Interviewer: The target is a glyoxalase-like domain-containing protein from Actinomycetota.

Target sequence: MSDSIRLASVTLDCPDTKLMATFYAEITGGTITNLDDHWATVICRTGRMDFQRVVGYTPPIWPDPTSSIQLHLEFYVEDRAVAELRVLKAGASKYEFQPNSEQCYVYADPAGHPFCLTTWVDMRPQTSGPAA

Starting minibinder: NEYDLDSVEVDGETIPLPPTFDENYSSDKETDKYLIAIVLRNGKLRVLALNKKTRELKEFTFKKKQ

Here is the predicted structure of the unmutated complex.
């Protein structure tokens, strides 16, 4: 498929590219492949993340009944308890408000972006590799 | 160190702390019952203890000495 459009990356605005890249590399097991004061990149087994420094950065607010966050990341995990330990150790914060706690937990990354750790099987990513 | 703590105790296990902390200190320990992370970020020293059998996570936060 020479003309296919493929989702290549997600880019997150942030105040500190090193902090963000370090966080996401740690929680995904990915590798930082580019890092400077304005841009950073993490490559992991299931995708690519980029981080763009924004002067005057203002974090998203969530929960907020008057405003939505528009976009957030979903990370599939086999074990939410172990994954929670990993994200908290890396510098995430857990929100008190958890609207779907049976399926996922919501955390803030170091830039304040909400993200979810989910065990919902429909969200299990497909990766290249031999069947087990 | 800034917390005036030589060690922390989790379920009877004593885990030593350094006399000074690096800016983003992190240490892992595994006992028979727990996976433990000791983390210093933004001036907050935290102990995160996951019970391997029950899957409960407990968090303890320590304040700098005044």
């Amino acid at each position: 498929m020479s003309d296919s459009i493929r989702l290549a990356s997600v880019t997150l605005d942030c105040p500190d590219t090193k902090l963000m890249a370090t966080f996401y590399a740690e929680i995904t097991g990915g590798t930082i492949t580019n890092l400077d004061d304005h841009w950073a990149t993490v490559i992991c087994r299931t995708g690519r993340m980029d981080f763009q420094r924004v002067v005057g950065y203002t974090p998203p607010i969530w929960p907020d009944p008057t405003s939505s966050i528009q976009l957030h990341l979903e990370f599939y995990v086999e074990d939410r308890a172990v994954a929670e330990l990993r994200v908290l150790k890396a510098g995430a914060s857990k929100y008190e408000f958890q609207p779907n706690s049976e399926q996922c937990y919501v955390y803030a990354d170091p830039a304040g972006h909400p993200f979810c750790l989910t065990t919902w099987v429909d969200m299990r990513p497909q990766t290249s590799g031999p069947a087990a | 160190n800034e917390y005036d703590l030589d060690s922390v105790e989790v379920d009877g296990e004593t885990i030593p702390l350094p006399p000074t902390f690096d800016e983003n200190y992190s240490s892992d320990k595994e006992t028979d019952k727990y996976l433990i992370a000791i983390v210093l970020r933004n001036g907050k020293l935290r102990v995160l203890a996951l019970n391997k059998k029950t899957r409960e996570l407990k968090e303890f936060t320590f304040k700098k000495k005044q």

All structures and binding outcomes here come from computational predictions, not measurements.

What does the binder mutation R41→I do?

Designer: R41 hydrogen-bonds to the backbone of target K89. With isoleucine, predicted affinity is essentially unchanged, so the starting design remains the baseline. I41 only grazes target K89, A90 and G91, but binder R46 gains a hydrogen bond to the backbone of target A92, which may compensate.

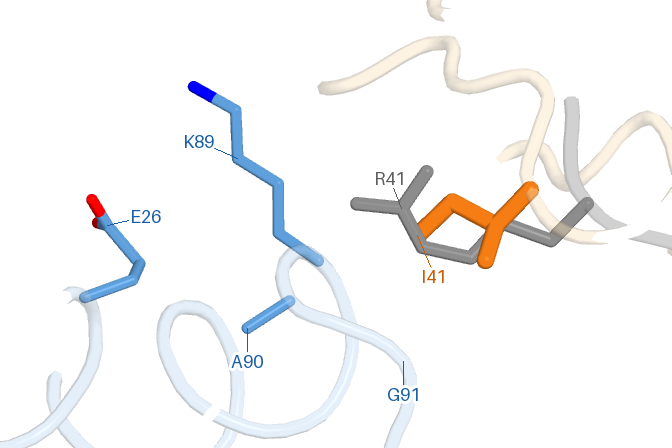
R41→I, with the old side chain in gray, the new one in orange, and target E26, K89, A90 and G91 in blue. In every panel, a dashed line is a polar contact in that particular model; the text follows the consensus of the predictions, so the two can differ.

Interviewer: What about V39→Q?

Designer: V39 rests against target K89. This variant ranks far lower, and has no reliable placement on the target. Valine probably suits the hydrocarbon stem of the lysine better than a longer, polar glutamine does.

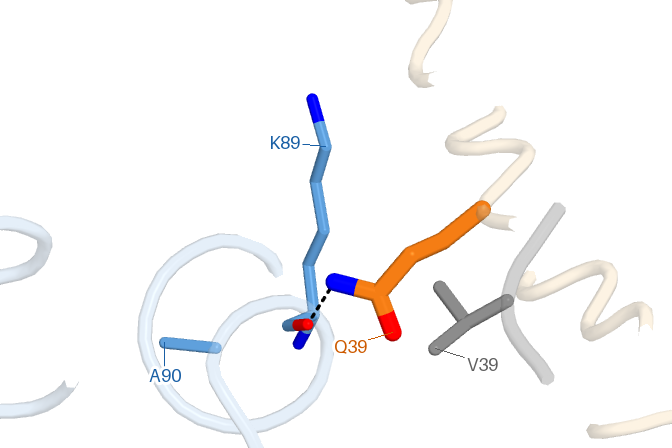
V39→Q beside target K89 and A90.

Interviewer: And V39→W + L57→Y?

Designer: V39 contacts target K89, while L57 lies against target E84 and L85. The calculation strongly disfavors the pair and leaves the binding geometry uncertain. The aromatic rings may be too bulky, though either mutation could be responsible.

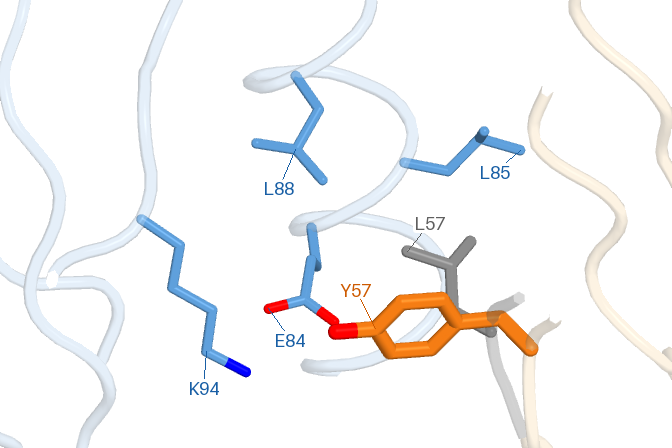
L57→Y overlaid on the earlier pose, with target E84, L85, L88 and K94.

Interviewer: How does L48→I + R55→E fare?

Designer: L48 nestles against target L85, L88 and K89. R55 forms a salt bridge with target D79 and touches target A81. Predicted affinity decreases, and no dependable complex emerges. Glutamate would face a like charge at D79, a plausible cause that this pair cannot isolate.

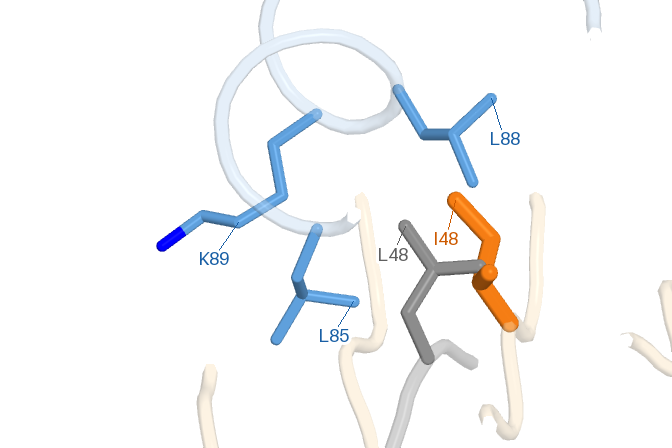
L48→I among target L85, L88 and K89.

Interviewer: What happens with D28→E + L50→W?

Designer: D28 makes a salt bridge with target K89, and L50 covers target A81 and V82. These mutations are expected to hurt badly. The binder's position becomes uncertain, perhaps because the longer acid misaligns the bridge or tryptophan crowds the target helix.

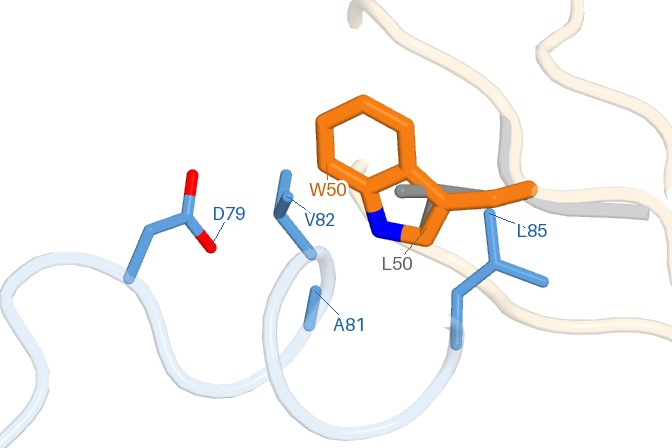
L50→W overlaid on the earlier pose, with target D79, A81, V82 and L85.

Interviewer: And with A37→K + R55→L?

Designer: A37 sits against target K89, and R55 contacts target D79 and A81. The variant is predicted to impair binding severely, with no convincing arrangement of the partners. Placing a positive charge beside K89 and removing the partner of D79 could both contribute.

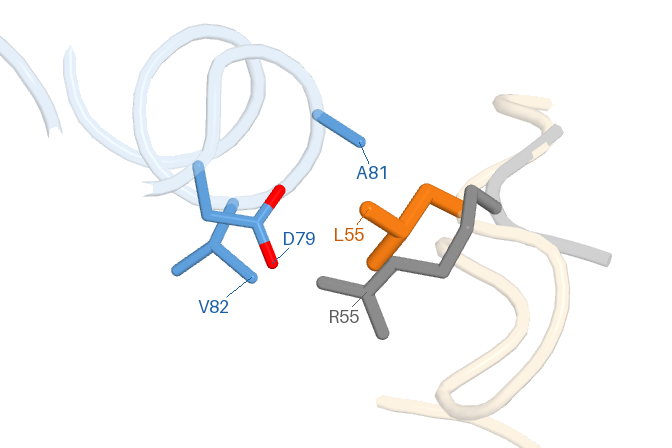
R55→L overlaid on the earlier pose, with target D79, A81 and V82.

Interviewer: What does K29→I + R46→L do?

Designer: K29 has no consistent target contact, and R46 only brushes target L88 and A92. Predicted affinity increases, and this variant becomes the baseline. I29 still makes no lasting contact and L46 merely grazes L88, so the contacts do not explain the gain or single out either mutation.

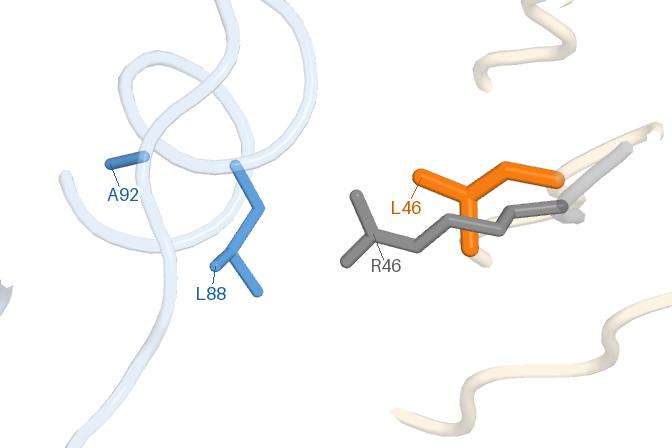
R46→L near target L88 and A92.

Interviewer: How about S26→T + L48→I?

Designer: S26 lightly touches target K89, while L48 meets target L85, L88 and K89. The ranking hardly moves, so neither mutation is kept. Both new residues preserve the old contacts. This suggests that R55→E caused the trouble in the earlier pairing with L48→I, although the baseline now differs.

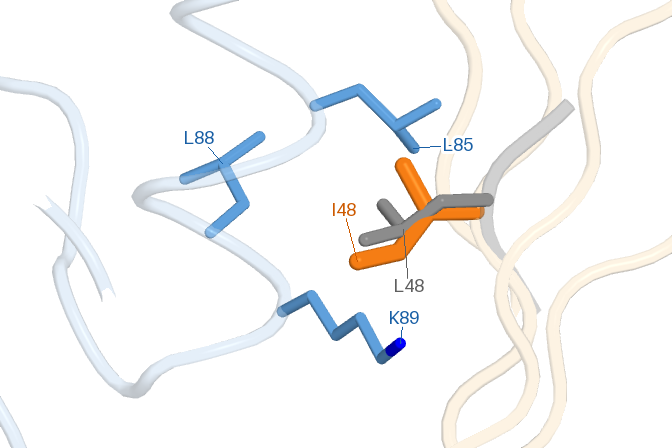
L48→I with target L85, L88 and K89.

Interviewer: And L57→I alone?

Designer: L57 lies against target E84 and L85. Isoleucine is favored by the calculation and joins the baseline. It keeps both contacts and adds target L88. Branching closer to the backbone may fit this face of the helix better without adding bulk.

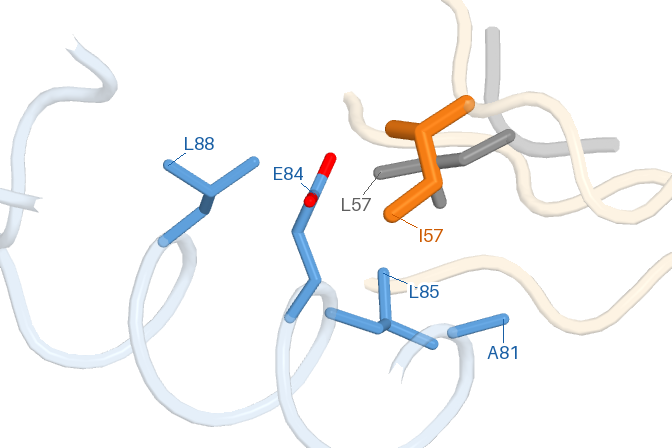
L57→I beside target A81, E84, L85 and L88.

Interviewer: What comes of D28→K + R41→H?

Designer: D28 pairs with target K89. In this baseline, R41 hydrogen-bonds to the backbone of target L88 and leans on target G91. Predicted affinity decreases sharply, and the model cannot place the binder with confidence. Repulsion between the new lysine and K89 is a likely factor, though histidine may contribute.

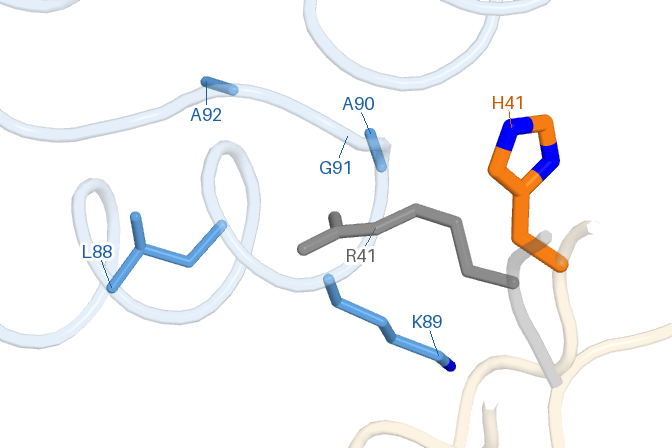
R41→H overlaid on the earlier pose, with target L88 through A92.

Interviewer: What about R55→E + I57→N?

Designer: R55 bridges to target D79 and touches A81, while I57 contacts target E84, L85 and L88. This variant ranks much lower and yields no trustworthy geometry. Plausibly, glutamate repels D79 and polar asparagine makes a poor partner for the target's leucines, but their effects cannot be separated.

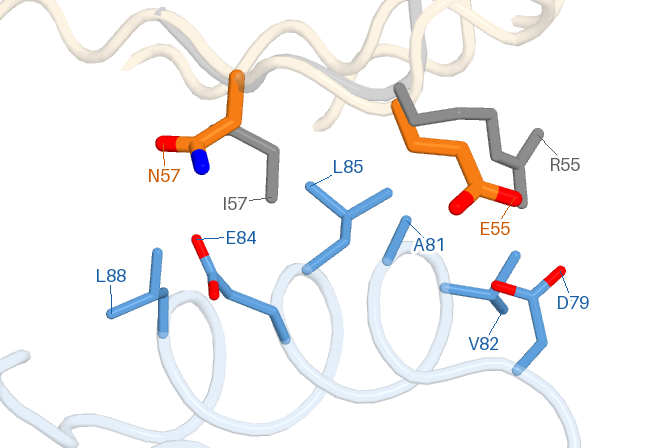
R55→E + I57→N overlaid on the earlier pose, with target D79, A81, V82, E84, L85 and L88.

Interviewer: How does D28→E + A37→L do?

Designer: D28 holds its salt bridge to target K89, and A37 now touches both target L85 and K89. The pair is heavily disfavored. L37 keeps alanine's contacts, but E28 no longer engages the target consistently. Binder S26 also loses the hydrogen bond it makes to K89 in the baseline, and binder I57 loses target L88. Extra length at either position may disturb the fit around the lysine.

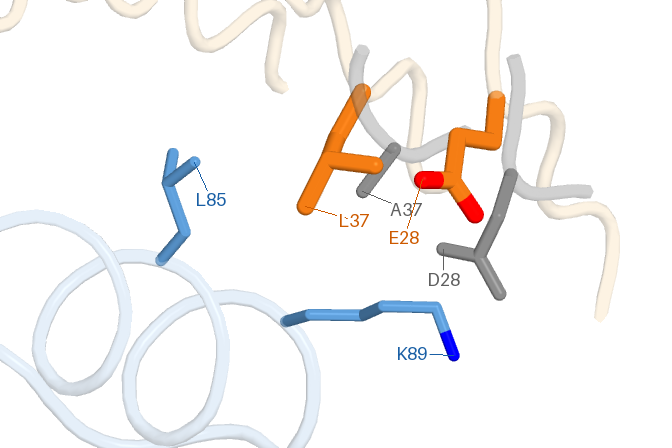
D28→E + A37→L with target L85 and K89.

Interviewer: And T20→S?

Designer: T20 sits in a binder loop with no persistent target contact. Predicted affinity stays about level, and the baseline keeps threonine. Serine does not engage the target either, so the missing methyl group probably matters little.

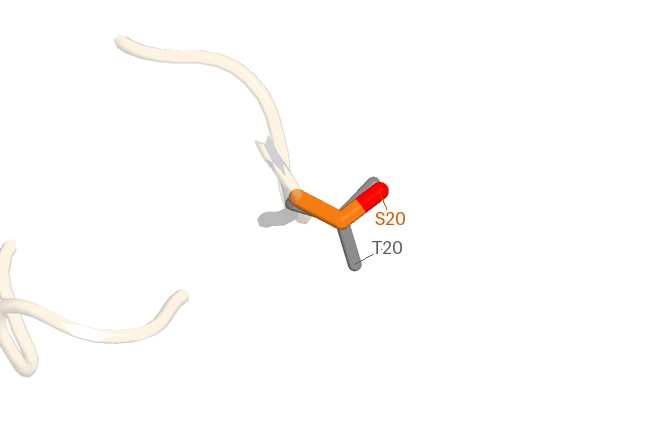
T20→S, with no target residue close enough to draw.

Interviewer: What happens with A37→Y + I57→L?

Designer: A37 touches target L85 and K89, and I57 meets target E84, L85 and L88. The combination is predicted to impair binding greatly, leaving no well-defined complex. Returning to leucine undoes an earlier gain, but leucine allowed a clear interface before, so I suspect tyrosine also overfills alanine's space.

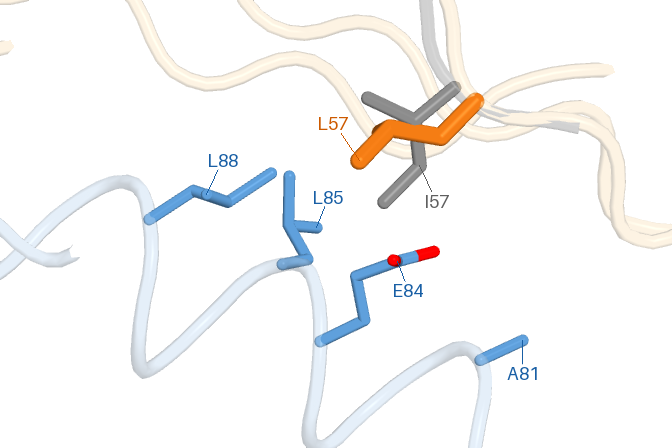
I57→L beside target A81, E84, L85 and L88.

Interviewer: What does D28→H do by itself?

Designer: D28 supplies the negative charge opposite target K89. Histidine ranks far lower. The salt bridge disappears, H28 only skims target L85, and binder S26 loses its hydrogen bond to K89. New packing between binder L35 and target L85 apparently cannot compensate. This isolates position 28, and suggests that aspartate helps hold the lysine in place for neighboring contacts.

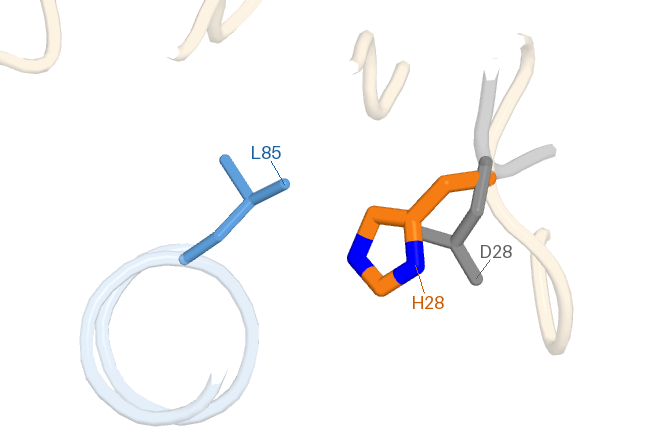
D28→H near target L85, with the old binder overlaid on the new pose.

Interviewer: How about L5→V + L40→V?

Designer: Neither L5, in a loop, nor L40, in a strand, makes sustained contact with the target. The pair is expected to help and is carried forward. Neither valine engages the target, but binder S27 gains a backbone hydrogen bond with target K89. The smaller side chains may let the binder's sheet settle differently, though neither can be credited alone.

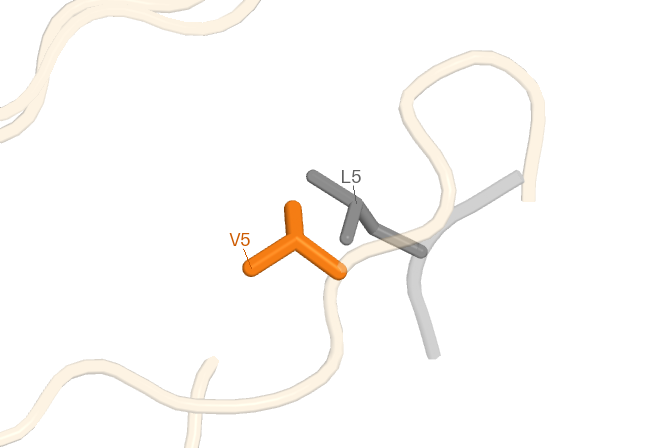
L5→V, with no target residue close enough to draw.

Interviewer: Which design ranks highest overall?

Designer: The one carrying L5→V + K29→I + L40→V + R46→L + L57→I. It ranks far above the start, and its interface is predicted with confidence.

Final sequence: NEYDVDSVEVDGETIPLPPTFDENYSSDIETDKYLIAIVVRNGKLLVLALNKKTREIKEFTFKKKQ

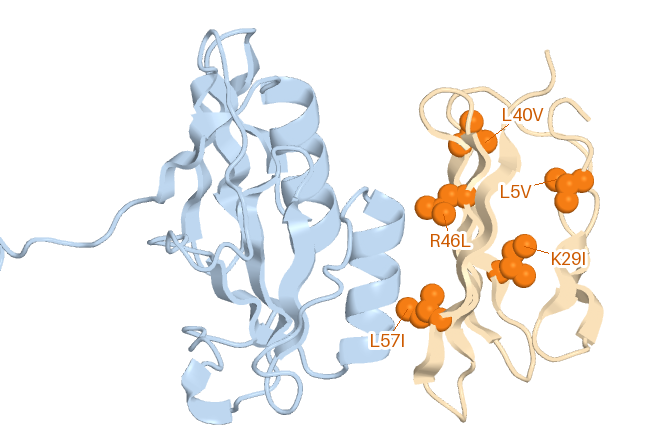
The whole final complex, with the target in pale blue, the binder in pale orange, and side chains that differ from the start as orange spheres.

Interviewer: So what does this target want from a binder?

Designer: The predictions favor a sheet laid against the target helix around A81 to K89, with that lysine closely surrounded. On the binder, D28 supplies the opposite charge, S26 and the backbone of S27 add hydrogen bonds, and compact A37 and V39 provide packing. R41 bonds to the lysine's backbone, although isoleucine is tolerated there.

Along the helix, the calculation prefers medium-sized aliphatic side chains. Binder L48 covers target L85, L88 and K89, binder L50 covers target A81, V82 and L85, and binder I57 covers target E84 and L85. Isoleucine outranks leucine at 57, though its extra contact with target L88 is absent from the final model. At the edge, positive R55 on the binder complements target D79.

The predictions argue against replacing binder D28, since even the variants with glutamate rank far lower, and against glutamine at 39. Paired mutations also suggest, less firmly, avoiding larger residues at 37, aromatics at 39, 50 or 57, asparagine at 57, and loss of the positive charge at 55. With those contacts preserved, positions with little or no target contact are worth varying, since they too can raise predicted affinity.